User: What surface of the target, a PEGA domain-containing protein from Gammaproteobacteria, does this antibody Fv cover?

Target: MAFITVRVSKPSNRLIYINGDYSRPAGNSSGSFTVPTGGQIFETLTGDRRLDYRKKFRVRPSDTQVTVELDRVDPPEPI

Starting antibody: VH: EVQLVESGGGLVQPGGSLRLSCAASGFTLNKGEMHWVRQAPGKGLEWVASIYAKDGDKSYADSVKGRFTISADTSKNTAYLQMNSLRAEDTAVYYCARFVYKLDGGLLSLRTSYWGQGTLVTVSS VL: DIQMTQSPSSLSASVGDRVTITCRASQSISNWLAWYQQKPGSAPSLLIYSASSLQSGVPSRFSGSRSGTDFTLTISSLQPEDFATYYCQQDDFKYPFTFGQGTKVEIK

Predicted complex (target, then binder):
Amino acid sequence: MAFITVRVSKPSNRLIYINGDYSRPAGNSSGSFTVPTGGQIFETLTGDRRLDYRKKFRVRPSDTQVTVELDRVDPPEPI
Amino acid sequence: EVQLVESGGGLVQPGGSLRLSCAASGFTLNKGEMHWVRQAPGKGLEWVASIYAKDGDKSYADSVKGRFTISADTSKNTAYLQMNSLRAEDTAVYYCARFVYKLDGGLLSLRTSYWGQGTLVTVSS
Amino acid sequence: DIQMTQSPSSLSASVGDRVTITCRASQSISNWLAWYQQKPGSAPSLLIYSASSLQSGVPSRFSGSRSGTDFTLTISSLQPEDFATYYCQQDDFKYPFTFGQGTKVEIK
């Protein structure tokens, strides 16, 4: 199984949770992450544990390094 | 079905050693943390140690640092607690536990916990 | 380290009574507190997570609340199966994980 380096360009200085493993952050967005090929989910949480950034993306065996910008997750629409 | 089964408890003299095992089924140990929590007879719950099996990162309560070692064998889906230099105050039922966190409406929370039935360690002359 | 101070250590109550158990954190832990029930000879089971959210399958007579660092577990109408020991646990991802010392709820 190939492993690919991923970097996060946005948001800066945030702890990243990978693929639903919320027991620990994988590291800070200022660093890099080694992931297997295939589908990935990167997420950030606010200090009160609310999801605020997320990106679903694929990593291919032909990639050498992938840079990803996470998307801001909108709060539920008020009534 | 998630199951945790502890084994390895027994009677041991002060200064002795025991190794506890926690065999897991219904989930992959490499996907989170495992914890040891103990309960002295008639007393409350005390967290002892945790391991994040994916990278081997470990944490210990001050009362056991330097004496206990937590480990995991992901090929056997089993966590271990090596207990050395045992003292009378280590007498307890030892539980292994898993705390599961999930997003619910965008909020991360502890959504369930799994516990074994416990294994008794008695440290007595 | 975060200390969890639970009170009372025990109480006696009758079926149908309203029971209140309190837990105080030594530092702010936001809503990151769980309540467990433990019956003799069994491991603890989760009742309430995030201070006030009921675990699946837990009867609605159980409720939790928070005011600052003070947390309350309430049983609105005690049932025979509710005689047990209850523990709070801080869940703020800060080692060491700590539990309150427990509250034993006994038959009056």

Advisor: It covers mainly two target loops, one around Asp21, Tyr22 and Arg24, the other around Asp48, Arg49, Arg50 and Leu51. Antibody residues are marked heavy or light and numbered sequentially along each chain; unmarked residues are the target's. All structures and binding effects here are computed rather than measured.

User: What comes of isoleucine in place of heavy Leu29, aspartate in place of heavy Gly105 and phenylalanine in place of light Trp32?

Advisor: Predicted binding is about unchanged, so the start remains the running best. Heavy Asp105 in CDR-H3 adds a backbone hydrogen bond to Arg50 and packs against Pro76, where glycine only grazes Arg50. Light Phe32 covers Asp48 and Arg49 as tryptophan does, but light Asp92 loses its salt bridge to Arg49. Heavy position 29 has no steady contact either way.

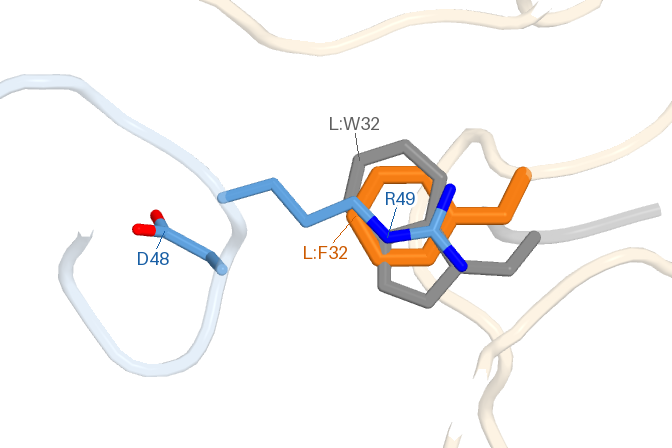
Phenylalanine (orange) in place of light Trp32 (gray), with target Asp48 and Arg49 (blue). Throughout, dashed lines are the polar contacts of just the one model drawn; only those that persist from model to model count as bonds in the text.

User: And the same mutations at heavy 105 and light 32, with lysine in place of heavy Glu33?

Advisor: This set is expected to help, and becomes the running best. Comparison with the previous round points to the CDR-H1 lysine. Yet it gives up glutamate's salt bridge to Arg24 and merely keeps the contact with Ser23, so the contacts don't explain the gain.

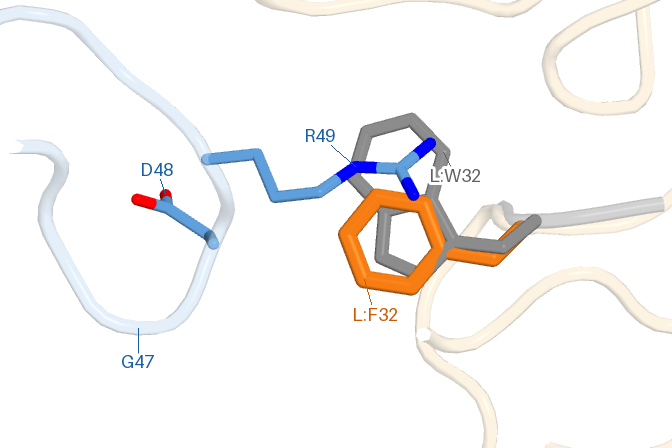
Phenylalanine in place of light Trp32, with target Gly47, Asp48 and Arg49.

User: What about serine in place of heavy Gly32, phenylalanine in place of heavy Tyr52 and serine in place of heavy Asp57?

Advisor: They are predicted to weaken binding greatly, and are dropped. In CDR-H2, phenylalanine rests on Ser23 and Arg24 but lacks tyrosine's hydroxyl, and the hydrogen bond to Asp21 disappears. Heavy Ser57 cannot replace the salt bridge to Arg24, and heavy positions 32 and 33 lose touch with Ser23. The missing polar bonds are a plausible cause.

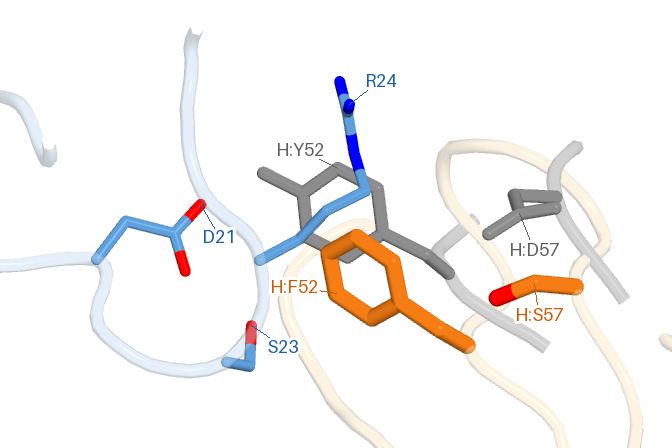
Phenylalanine in place of heavy Tyr52 and serine in place of heavy Asp57, with target Asp21, Ser23 and Arg24.

User: How about methionine in place of heavy Tyr101, tryptophan in place of heavy Leu107 and arginine in place of light Ser30?

Advisor: The predicted effect is positive, and all three join the running best. Heavy Met101 settles against Tyr22, which tyrosine only brushes. Heavy Trp107 extends leucine's Arg50 contact to Asp48, Pro76 and Ile79. In CDR-L1, the long light Arg30 reaches Gly47 and hydrogen-bonds to its backbone, where serine has no steady contact. Any of them could contribute.

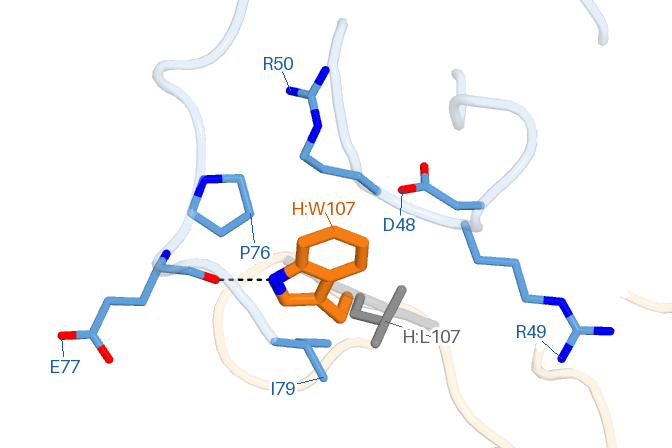
Tryptophan in place of heavy Leu107, with target Asp48, Arg50, Pro76 and Ile79.

User: What happens with leucine in place of heavy Trp107 and isoleucine in place of heavy Thr112?

Advisor: The predicted effect is neutral, so neither is kept. Leucine only skims Asp48, Arg49 and Arg50, heavy position 112 stays off the target, and light Arg30 gains a salt bridge to Asp48. Tryptophan's broad contact appears dispensable.

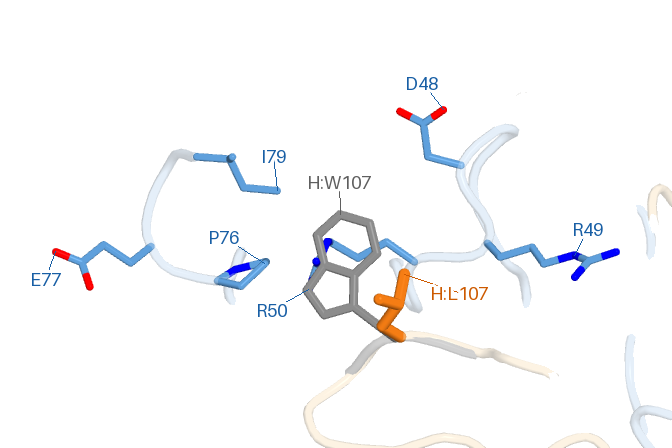
Leucine in place of heavy Trp107, with target Asp48, Arg50, Pro76 and Ile79.

User: And serine in place of heavy Gly32, tyrosine in place of heavy Asp105 and serine in place of light Asp91?

Advisor: These are expected to hurt badly, and the running best stands. Light Asp91 in CDR-L3 holds Arg49 by a salt bridge and a backbone hydrogen bond, whereas serine hardly reaches it. Light Arg30 also loses Gly47, and heavy Met101 loses Tyr22, despite new contacts elsewhere. Both mutated heavy positions have little contact before or after, so the released Arg49 is the likeliest cause.

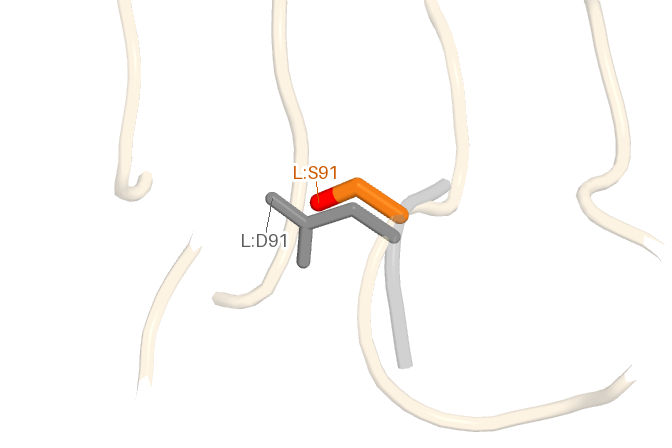
Serine in place of light Asp91, with the old binder laid onto the new pose.

User: What about isoleucine in place of heavy Lys102, with leucine in place of heavy Trp107?

Advisor: This pair is predicted to strengthen binding and is carried forward. Leucine keeps only the Arg50 contact, and isoleucine loses lysine's faint touch on Tyr22. Elsewhere, heavy Met101 gains packing against Arg49, and light Arg30 pairs with Asp48. Since the same leucine features in a neutral round, heavy Ile102 probably matters, perhaps indirectly through the shape of CDR-H3.

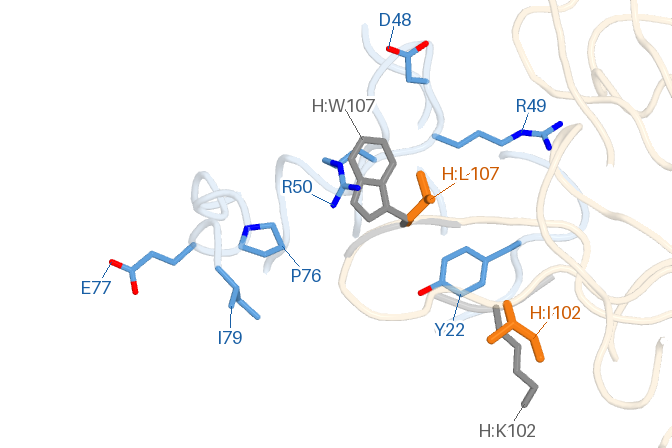
Leucine in place of heavy Trp107 and isoleucine in place of heavy Lys102, with target Tyr22, Arg49, Arg50 and Pro76.

User: How do isoleucine in place of heavy Asp55 and valine in place of heavy Gly106 fare?

Advisor: The predicted effect is strongly negative, so both are dropped. Isoleucine lies against Arg24 but cannot form aspartate's salt bridge. Valine keeps the backbone hydrogen bond with Leu51 and adds contact with Arg50 and Pro76. However, packing of heavy Tyr52 against Asp21 and heavy Leu108 against Arg49 is lost, as is light Arg30's salt bridge. Extra nonpolar contact seems a poor trade for these.

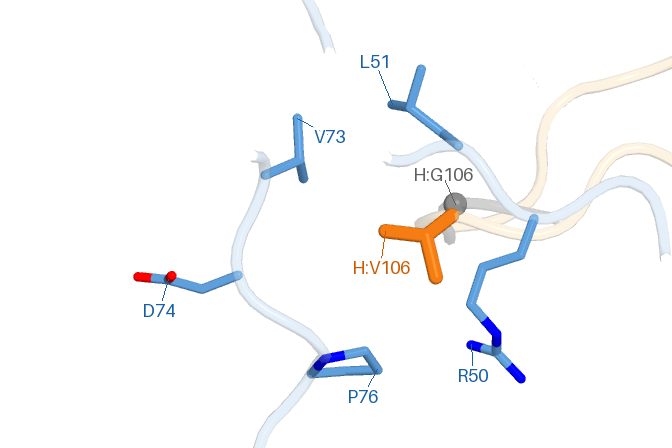
Valine in place of heavy Gly106, with target Arg50, Leu51 and Pro76.

User: And tyrosine in place of heavy Gly32, threonine in place of heavy Asp57 and histidine in place of heavy Asp105?

Advisor: Binding is predicted to weaken sharply, and none is kept. Threonine loses the salt bridge to Arg24, histidine loosens the contact with Pro76, and the new tyrosine only grazes Ser23. Heavy Tyr52 also lets go of Asp21, suggesting a disturbed grip by CDR-H2.

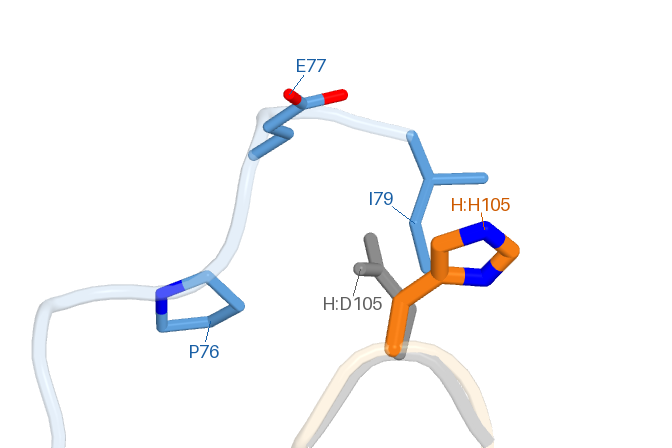
Histidine in place of heavy Asp105, with target Pro76, Glu77 and Ile79.

User: What of tyrosine in place of heavy Asp55, isoleucine in place of heavy Leu103 and serine in place of heavy Asp105?

Advisor: Together they are expected to hurt greatly, leaving the running best unchanged. Isoleucine preserves leucine's contacts with Tyr22 and Leu51, while serine scarcely reaches Pro76. Tyrosine trades the Arg24 salt bridge for packing, which again suggests that this arginine prefers a charged partner.

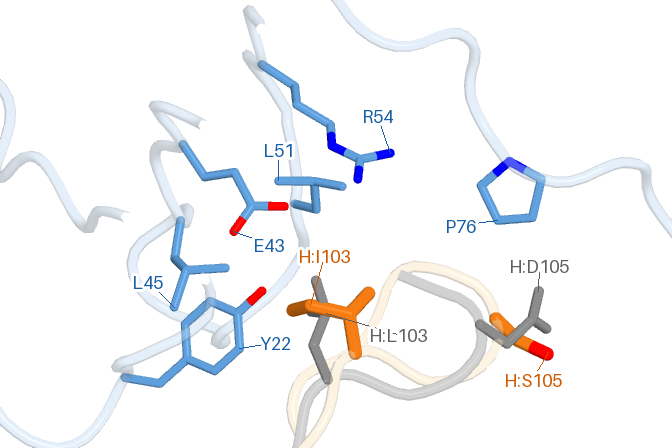
Isoleucine in place of heavy Leu103 and serine in place of heavy Asp105, with target Tyr22, Leu51 and Pro76.

User: What about tryptophan in place of heavy Tyr52, arginine in place of heavy Asp55 and asparagine in place of heavy Leu103?

Advisor: The predicted effect is heavily negative, and the set is dropped. The variant cannot be placed reliably on the target, so its contacts are unknown. Crowding near Asp21, repulsion from Arg24 and a polar group against Tyr22 and Leu51 are all possible reasons.

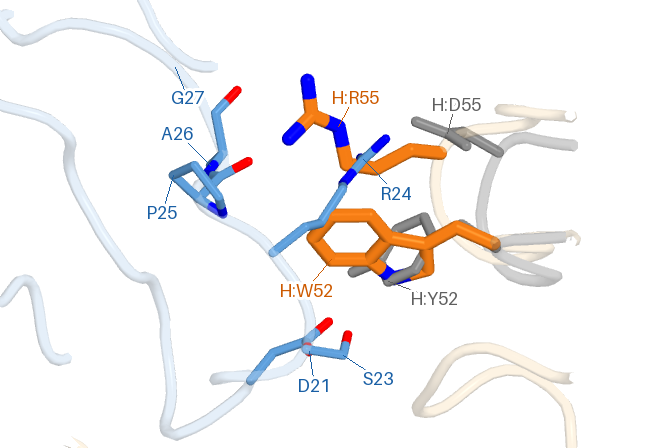
Tryptophan in place of heavy Tyr52 and arginine in place of heavy Asp55, laid onto the earlier design's pose, with target Asp21, Ser23 and Arg24.

User: And serine in place of heavy Lys31, tyrosine in place of heavy Gly106 and isoleucine in place of heavy Leu107?

Advisor: They are expected neither to help nor to hurt, and are not adopted. Tyrosine retains the backbone bond with Leu51 and spreads over Leu51, Val73, Pro75 and Pro76. Isoleucine meets Arg50 as leucine does, serine newly brushes Asp21, and heavy Lys54 gains a salt bridge to Asp21. More contact does not necessarily improve predicted binding.

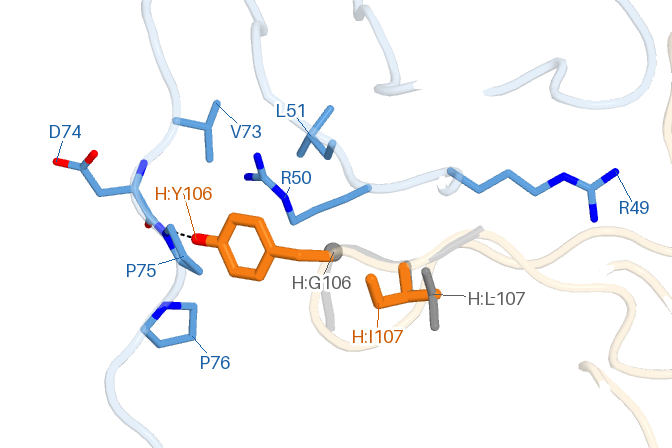
Tyrosine in place of heavy Gly106 and isoleucine in place of heavy Leu107, with target Arg50, Leu51, Val73, Pro75 and Pro76.

User: What follows from lysine in place of heavy Asp57, histidine in place of light Asp91 and tyrosine in place of light Phe93?

Advisor: They are predicted to weaken binding severely, and are discarded. No trustworthy pose emerges to show whether tyrosine keeps phenylalanine's contacts with Tyr17 and Pro25. Removing acidic partners of both Arg24 and Arg49 is a likely explanation.

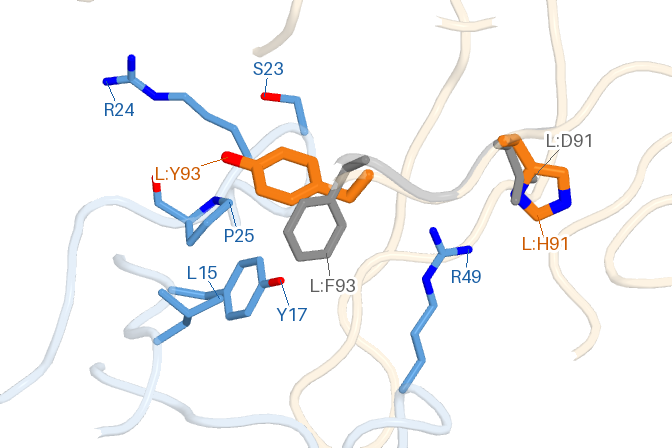
Tyrosine in place of light Phe93 and histidine in place of light Asp91, laid onto the earlier design's pose, with target Tyr17, Pro25 and Arg49.

User: How about phenylalanine in place of heavy Tyr52, isoleucine in place of heavy Asp57 and phenylalanine in place of heavy Leu107?

Advisor: A large negative effect is predicted, so the running best holds. Heavy Phe107 adds Pro76 to the Arg50 contact, but the Asp21 hydrogen bond and one Arg24 salt bridge vanish, and light Arg30 leaves Gly47. Those losses probably outweigh the added packing.

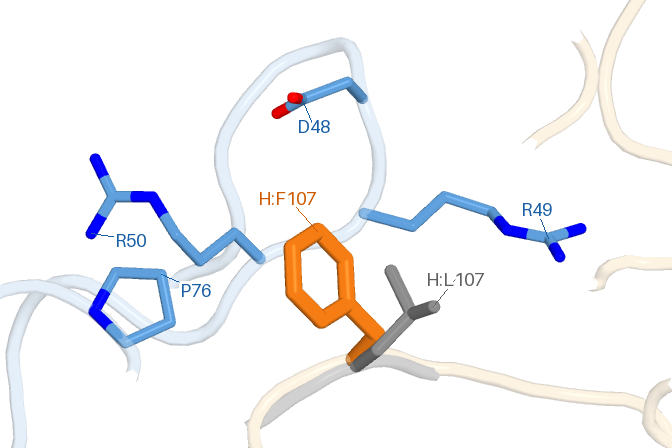
Phenylalanine in place of heavy Leu107, with target Arg50 and Pro76.

User: And threonine in place of heavy Lys58, tyrosine in place of heavy Phe99 and tyrosine in place of heavy Met101?

Advisor: This combination is expected to hurt a great deal, and is not kept. Heavy Tyr101 only skims Tyr22 and Arg49, whereas methionine packs against Arg49, though light Asp92 regains its salt bridge there. Heavy positions 58 and 99 have no steady contact before or after. Flexible methionine may fit better, but the contacts hardly explain so large a drop.

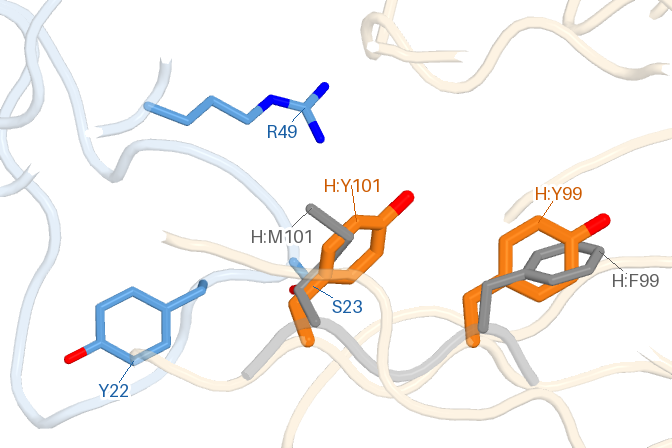
Tyrosines in place of heavy Met101 and heavy Phe99, with target Tyr22, Ser23 and Arg49.

User: Which design is best overall, and what does this target want?

Advisor: The design from round seven, which is predicted to bind far better than the start, with a confidently modelled interface. It carries heavy Lys33, heavy Met101, heavy Ile102, heavy Asp105, light Arg30 and light Phe32.

Final antibody: VH: EVQLVESGGGLVQPGGSLRLSCAASGFTLNKGKMHWVRQAPGKGLEWVASIYAKDGDKSYADSVKGRFTISADTSKNTAYLQMNSLRAEDTAVYYCARFVMILDDGLLSLRTSYWGQGTLVTVSS VL: DIQMTQSPSSLSASVGDRVTITCRASQSIRNFLAWYQQKPGSAPSLLIYSASSLQSGVPSRFSGSRSGTDFTLTISSLQPEDFATYYCQQDDFKYPFTFGQGTKVEIK

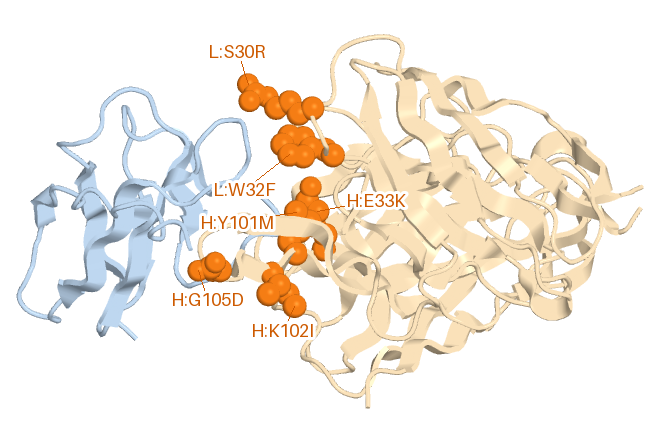
The final complex, with the target pale blue, the binder pale orange and side chains that differ from the start as orange spheres.

The predictions favor acidic partners for two target arginines: heavy Asp55 and heavy Asp57 for Arg24, and light Asp91 for Arg49. They also favor heavy Tyr52, which hydrogen-bonds to Asp21. Every round that replaces one of these four fares far worse, although always alongside other mutations.

In CDR-H3, they favor nonpolar side chains at heavy 101, 103 and 108, which together cover Tyr22, Leu45, Arg49 and Leu51, plus backbone hydrogen bonds from heavy 106 to Leu51 and heavy 108 to Arg49. Light Arg30 offers a long, positive side chain to Gly47 and Asp48, while aromatic rings at light 32 and 93 complete the interface. Heavy Lys33 and heavy Ile102 appear favored for reasons the contacts leave open.

Extra bulk at heavy 106 or 107 shows no clear predicted benefit. Above all, the predictions argue against trading the polar bonds to Asp21, Arg24 and Arg49 for more packing, or putting positive charges where the aspartates meet Arg24.